# Nanobody variants against a MoaF-like domain-containing protein

Target, a MoaF-like domain-containing protein: MNASTRRPPFAGKTFEVRYDGLTALNAYDEDGRHMRYAITDGPYAGATGEVEYTWQPVAADTYAIAWQEADRATVVHIDDFAAGTSRTFFTAASLDFHRLDGSLRAV

Starting nanobody (VHH, 122 residues): ELQLVESGGGLVQAGGSLTVSCAASGRTIDGNPVAWSRQAPGKERELVAGIWFKDITVYADTVKGRFTISRDNAKNTLYLQMNSLKPEDTAMYYCAAQGPPSRRSRSNFAYWGQGTQVTVSG

In silico complex, binder last:
């Protein structure tokens, strides 16, 4: 049985992620499959969305969490829940590639 | 149709306090994200405080510890209590609300008030 069929330890919890120029809330649903986000700071502040994500442990308390937006933008987080860090690779629908480094905390 | 009307703005001394209110009509604001934003002359609009999913409150760093957002569902009213006001808090303050989220698309604040002016003199 692989890790993708189990409920991740962050399911049912909400986190604030802070990057330069962008802050968001990521609310992981209890089902371990869906996440709702709200952008709380930056040019897109006030926006919300809902995604279906996949996840994989990559080290103790560190997970790869990935999803695709409705417009096909592709997001991969590497989140270290013990250290409170988040690294994100984001490919926009335009194919522009972004790397975001920042912090992560439970709220 | 949801309508939002701000009130309670005015002139206040630096260090003083003020509460602004946002009366909602036509639909309840309970259960959906609501927020206060502000815009000073020559500046971009910024989100000041919000009540988000699970009733989580989030504040801009510049107001944290001084401002308190609250919602009174019985009065269908959103409040912003502003303490220790500074001249840089001078701005037009706007109330905003979302409709129900869509599972297939991104949702934005769709409903905005006309704003109430807060002016802090030093």
């Amino acid at each position: 049985m692989n890790a993708s069929t189990r409920r991740p330890p962050f399911a049912g919890k909400t986190f604030e992620v802070r990057y330069d120029g962008l802050t968001a809330l990521n609310a992981y649903d209890e089902d371990g499959r869906h996440m709702r986000y709200a952008i709380t700071d930056g040019p897109y502040a006030g926006a919300t969305g809902e995604v279906e994500y996949t996840w994989q442990p990559v080290a103790a308390d560190t997970y790869a969490i990935a999803w695709q937006e409705a417009d096909r933008a592709t997001v991969v987080h590497i989140d270290d829940f013990a250290a409170g860090t988040s690294r994100t690779f984001f490919t926009a629908a335009s194919l522009d590639f972004h790397r975001l480094d920042g912090s992560l905390r439970a709220v | 149709e949801l309508q939002l009307v701000e009130s309670g703005g005015g002139l206040v001394q630096a260090g003083g306090s003020l509460t602004v209110s946002c009366a909602a009509s036509g639909r309840t604001i309970d259960g959906n994200p609501v927020a206060w934003s502000r815009q000073a002359p020559g500046k971009e609009r910024e989100l000041v405080a919000g009540i988000w999913f699970k009733d989580i409150t989030v504040y801009a760093d510049t107001v944290k510890g001084r401002f308190t957002i609250s919602r009174d569902n019985a009065k269908n009213t959103l409040y912003l209590q502003m303490n220790s006001l500074k001249p840089e808090d001078t701005a037009m303050y706007y109330c905003a609300a979302q409709g129900p989220p869509s599972r297939r698309s991104r949702s934005n604040f769709a409903y905005w008030g006309q704003g109430t002016q807060v002016t802090v003199s030093g």

The site lay mostly on the target's β-strands. It included nonpolar and small residues such as Leu25, Ala27, Ala38, Thr40, Gly46 and Thr48, along with the acidic Glu50, Glu52, Glu69 and Asp71. All structures and binding outcomes here were computed, and none was measured.

Each candidate was made from the template, meaning the best design up to that point. The first template was the starting nanobody, which could not be placed reliably on the target.

## CDR3 near target Glu50

Candidate 1 carried S105G, and of the two, template and variant, the variant was by far the better predicted binder. The nanobody now took a defined pose, with Gly105 of CDR3 grazing target Thr48, Gly49 and Glu50. Glycine has no side chain and unusual backbone freedom, either of which may have let the loop approach this strand. S105G was carried forward.

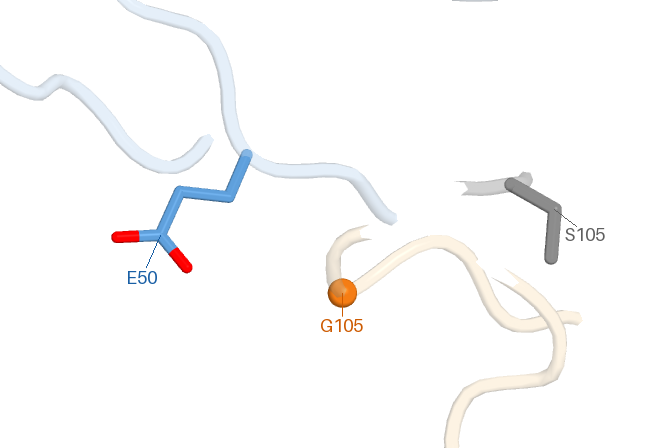
S105G near target Glu50, with the old binder laid onto the new pose, the old side chain gray, the new residue orange and the target blue. In every panel, a dashed line is a polar contact in that particular model; the description keeps to bonds found in a majority of the models.

## CDR2 on the strand face

Candidate 2, V58T, was predicted to raise affinity sharply. Binder Val58 had rested against target Leu25 and Thr40, and Thr58 did the same, while binder Asn108 loosened from target Ala47. These contacts did not explain the gain, though a hydroxyl in place of a methyl may suit a partly exposed position. V58T joined the template.

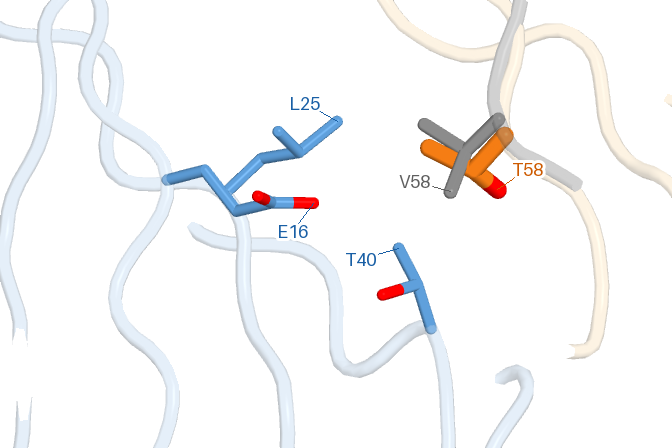
V58T with target Glu16, Leu25 and Thr40.

Candidate 3, with W52L, was expected to bind far less avidly than the template. Binder Trp52 had spread across target Leu25, Ala38, Thr40, Gly46 and Thr48, and with leucine no dependable pose emerged. Small target side chains leave room for a broad indole ring, a space that leucine probably could not fill. Trp52 stayed.

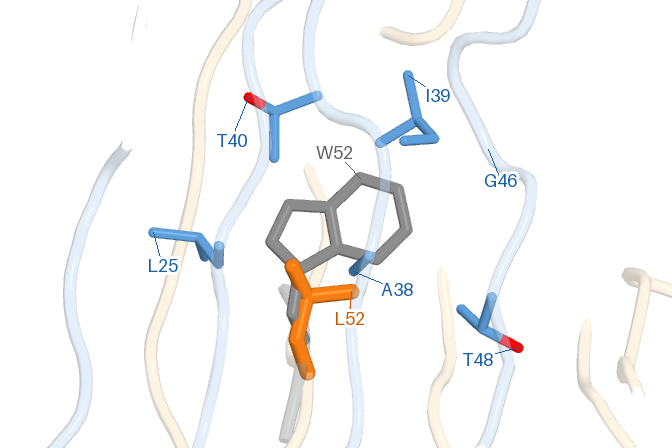
W52L with target Leu25, Ala38, Thr40, Gly46 and Thr48.

Following W52L/N108H in candidate 4, predicted binding was greatly reduced. The complex was again uncertain, so the contacts of binder Trp52 had no clear replacement. Binder Asn108, in CDR3, had only brushed target Gly46 and Ala47. W52L alone had sufficed for a large loss, and histidine did not rescue it. Neither mutation was kept.

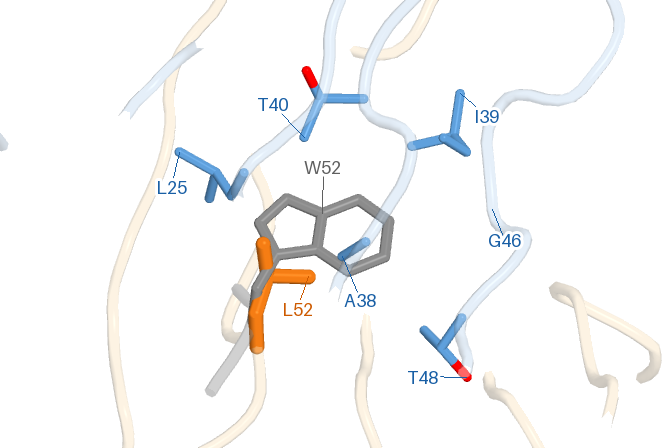
The W52L mutation of candidate 4, with target Leu25, Ala38, Thr40, Gly46 and Thr48.

For candidate 5, W52F/K54A, the computed result was a large loss in binding relative to the template. Binder Phe52 still met target Ala38, Thr40 and Thr48 but no longer reached Leu25 or Gly46. Binder Lys54 had hydrogen-bonded to target Thr14 and the Gly12 backbone, whereas Ala54 made no lasting contact. The smaller ring, the missing hydrogen bonds or both could have been responsible, and the pair was dropped.

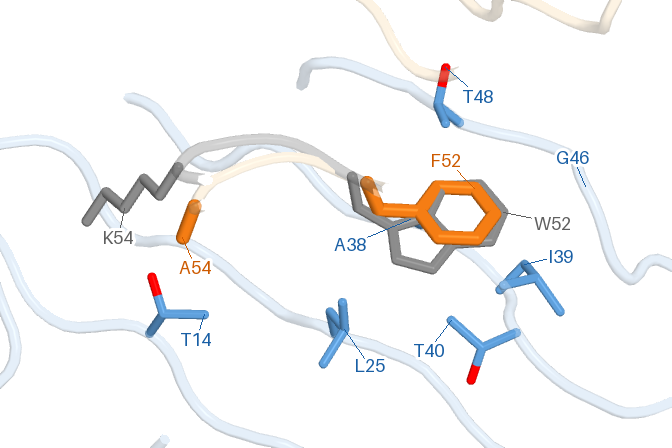
W52F/K54A with target Thr14, Leu25, Ala38, Thr40, Gly46 and Thr48.

Mutated by F53W in candidate 6, the nanobody was predicted to bind much less strongly. Binder Phe53 had lain against target Leu25, Ala27, Arg36, Tyr37 and Ala38, and Trp53 traded Leu25 for Thr48. Binder Arg103 gained contact with target His34, but binder Trp52 lost target Gly46, and binder Lys54 lost its hydrogen bond to target Thr14. The larger ring seemed to unsettle its CDR2 neighbours, and Phe53 was retained.

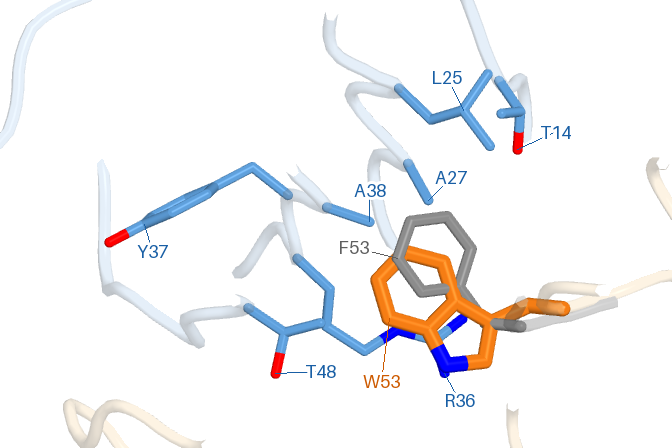
F53W with target Leu25, Ala27, Arg36, Tyr37, Ala38 and Thr48.

## CDR3 along the acidic patch

Between the template and candidate 7, R104L/A110Q, the better modelled binder was the candidate. Binder Arg104 had leaned on target Ala70. Leu104 instead lay along target Glu50, Val51 and Glu52, its backbone hydrogen-bonded to Glu50. Even glutamates offer methylene groups for a leucine to cover. Binder position 110 made no persistent contact before or after, but neither mutation was tested alone, so the gain belonged to the pair. Both entered the template.

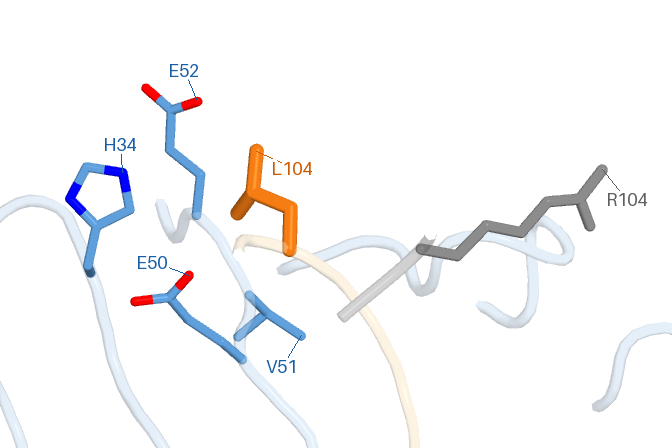
R104L with target His34, Glu50, Val51 and Glu52, the old binder laid onto the new pose.

With R106N, candidate 8 was predicted to hold roughly steady in affinity. Binder Arg106 had formed salt bridges with target Glu69 and Asp71, while Asn106 simply sat against Ala70. Those bridges may have added little overall, since charged groups must shed water to pair. The template kept arginine.

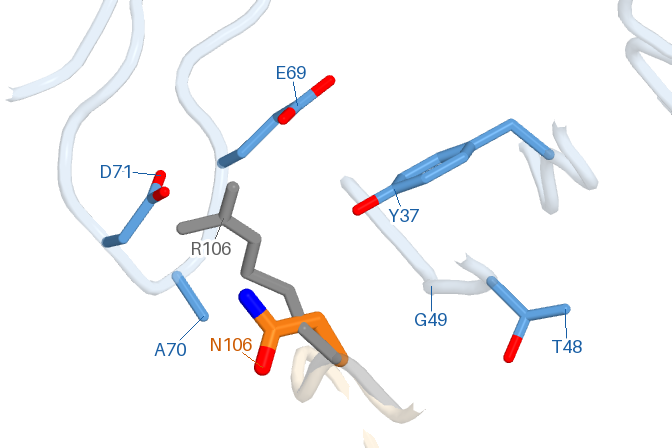
R106N with target Glu69, Ala70 and Asp71.

## CDR2 near target Thr14

Candidate 9, bearing I56Y, was expected to bind less avidly than the template. Binder Ile56 had fitted against target Thr14 and Leu25. Tyr56 kept Leu25, reached target Val107 and hydrogen-bonded to target Arg105. However, binder Lys54 lost its hydrogen bond to target Thr14, and binder Asp61 its salt bridge to target Arg18. The new contacts apparently did not repay the lost ones, and Ile56 stayed.

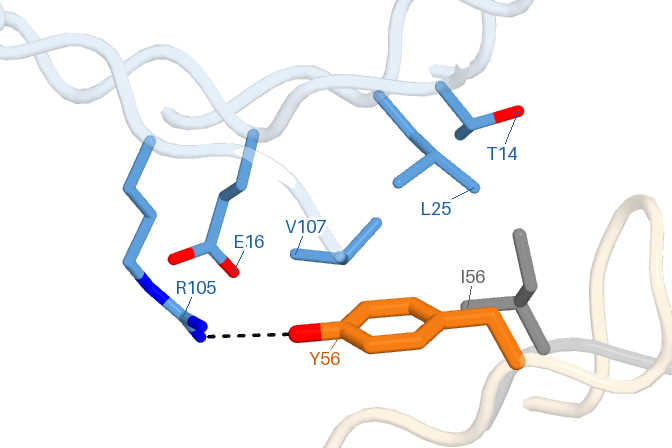
I56Y with target Thr14, Leu25, Arg105 and Val107.

## The loops around the Gly46–Glu50 strand

Following G105T in candidate 10, computed binding was reduced. Binder Gly105 and Thr105 both made a main-chain hydrogen bond with the backbone of target Glu50, so the contacts did not account for the loss. Serine had also fared worse than glycine here, suggesting a loop shape that disfavors side chains. Glycine remained.

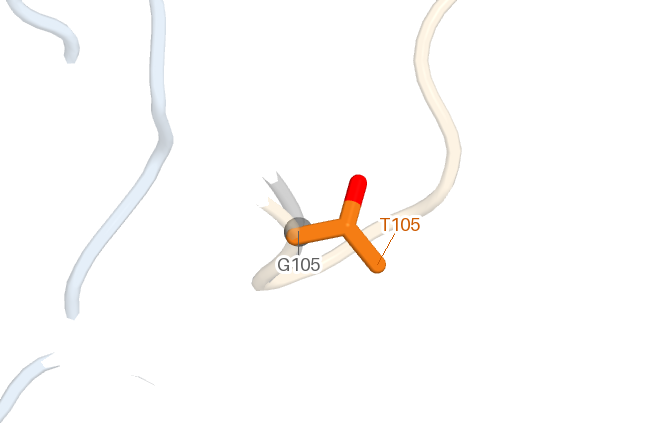
G105T, with no target residue close enough to be drawn.

Binding was next modelled for candidate 11, P33L, and the result was a large loss against the template. Binder Pro33, in CDR1, had only skimmed target Thr48, while Leu33 pressed against Gly46 and Thr48. Binder Trp52 gave up target Thr40, Gly46 and Thr48 for Ala27, Arg36 and Tyr37. Leucine appeared to crowd the tryptophan out of its place, and it was not kept.

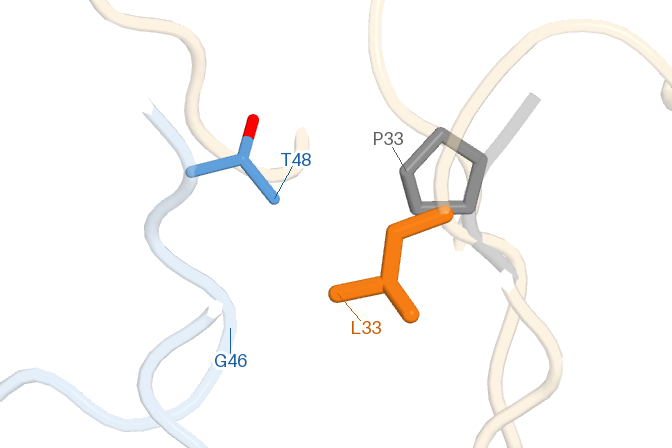
P33L with target Gly46 and Thr48.

Mutated by S102R/N108S in candidate 12, the nanobody was predicted to bind about as strongly as before. Binder Ser102 had lightly touched target Glu50, and Arg102 added only a glancing contact with Arg36. At binder position 108, serine met target Gly46 more loosely than asparagine had. Both positions looked tolerant, although opposing effects could have cancelled. The template was unchanged.

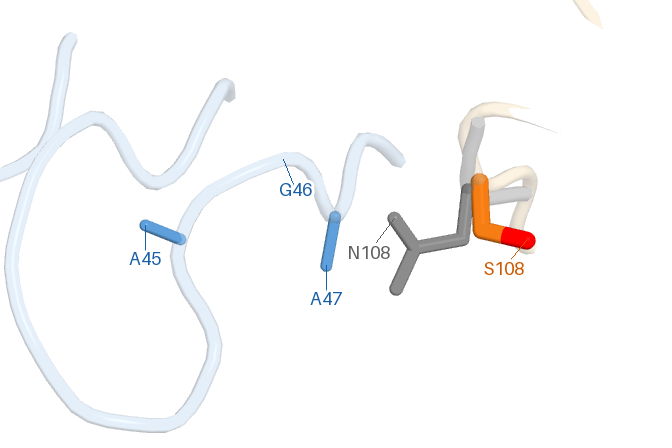
N108S with target Ala45, Gly46 and Ala47.

Of the template and candidate 13, Q98S, the template was the better predicted binder. Binder Gln98, in CDR3, had lain against target Thr48 and hydrogen-bonded to it and to the Gly46 backbone. Ser98, presumably too short, had no stable hold on the target. A new contact between binder Asn108 and target Ala47 did not compensate, and Gln98 stayed.

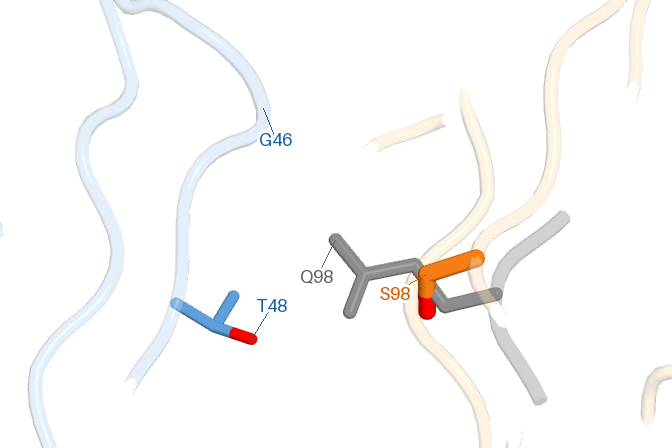
Q98S with target Gly46 and Thr48.

With T58R/G105Y, the predicted affinity of candidate 14 fell steeply. Binder Thr58 had met target Leu25 and Thr40, and binder Gly105 had paired with the target backbone at Glu50, but the variant had no trustworthy pose. Added bulk at either position could have obstructed binding, and the two effects were not separated. Both mutations were discarded.

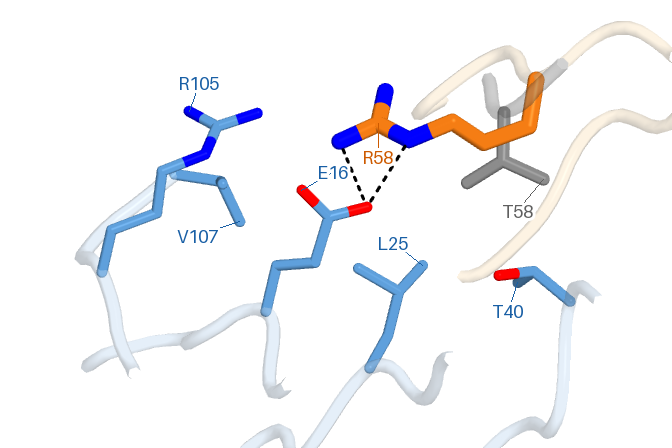
T58R with target Glu16, Leu25, Thr40, Arg105 and Val107.

Candidate 15, with F109Y, was expected to bind less avidly than the template. Either ring at this CDR3 position rested on target Gly46, leaving the loss unexplained by contacts. The added hydroxyl may have been partly buried without a partner. Binder Phe109 was retained.

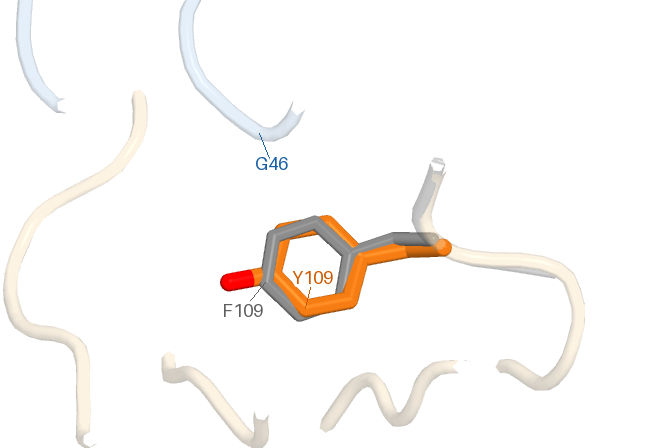
F109Y with target Gly46.

## CDR2 near target Tyr37

Following F53Y in candidate 16, modelled binding was reduced. Binder Tyr53 stayed against target Arg36 and Tyr37, reached Thr48 and hydrogen-bonded to the Tyr37 backbone. Binder Lys54 also gained a hydrogen bond to the backbone of target Gly12. Yet the ring left target Leu25, Ala27 and Ala38. Tryptophan had likewise lost Leu25, suggesting that phenylalanine best fitted this nonpolar patch. The mutation was not kept.

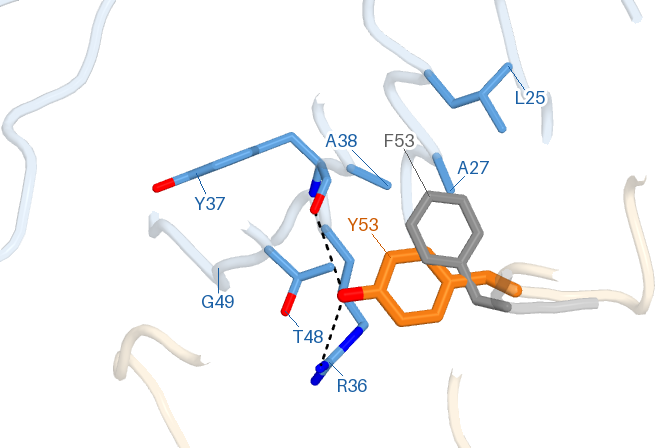
F53Y with target Leu25, Ala27, Arg36, Tyr37, Ala38 and Thr48.

## The whole interface

The best design overall was candidate 7, carrying V58T/R104L/S105G/A110Q relative to the start. Its interface was modelled with confidence, and its predicted binding was far better than the starting nanobody's.

Final sequence: ELQLVESGGGLVQAGGSLTVSCAASGRTIDGNPVAWSRQAPGKERELVAGIWFKDITTYADTVKGRFTISRDNAKNTLYLQMNSLKPEDTAMYYCAAQGPPSRLGRSNFQYWGQGTQVTVSG

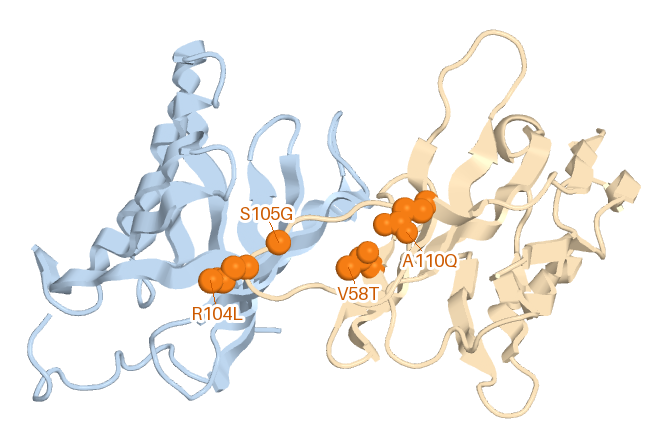
The final complex, with the target pale blue, the binder pale orange and the side chains changed by V58T/R104L/S105G/A110Q as orange spheres.

The predictions favored a binder whose CDR2 covered the strand face around target Leu25 and Ala38 with closely fitted aromatics, Trp52 and Phe53. Beside them, they preferred compact Ile56 and Thr58, with Lys54 hydrogen-bonding to target Thr14 and Pro33 leaving room for the tryptophan.

In CDR3, they favored a long polar Gln98 reaching target Gly46 and Thr48, a plain phenyl ring at 109, and glycine at 105. Binder Gly105 and Ser107 paired with the target backbone at Glu50 and Thr48, and nonpolar Leu104, favored together with Gln110, lay along the same strand. Binder positions 102, 106 and 108 appeared more forgiving.

The predictions argued against shrinking binder residues 52 or 98 and against enlarging 33, 53, 56, 105 or 109, even where a larger side chain offered new contacts.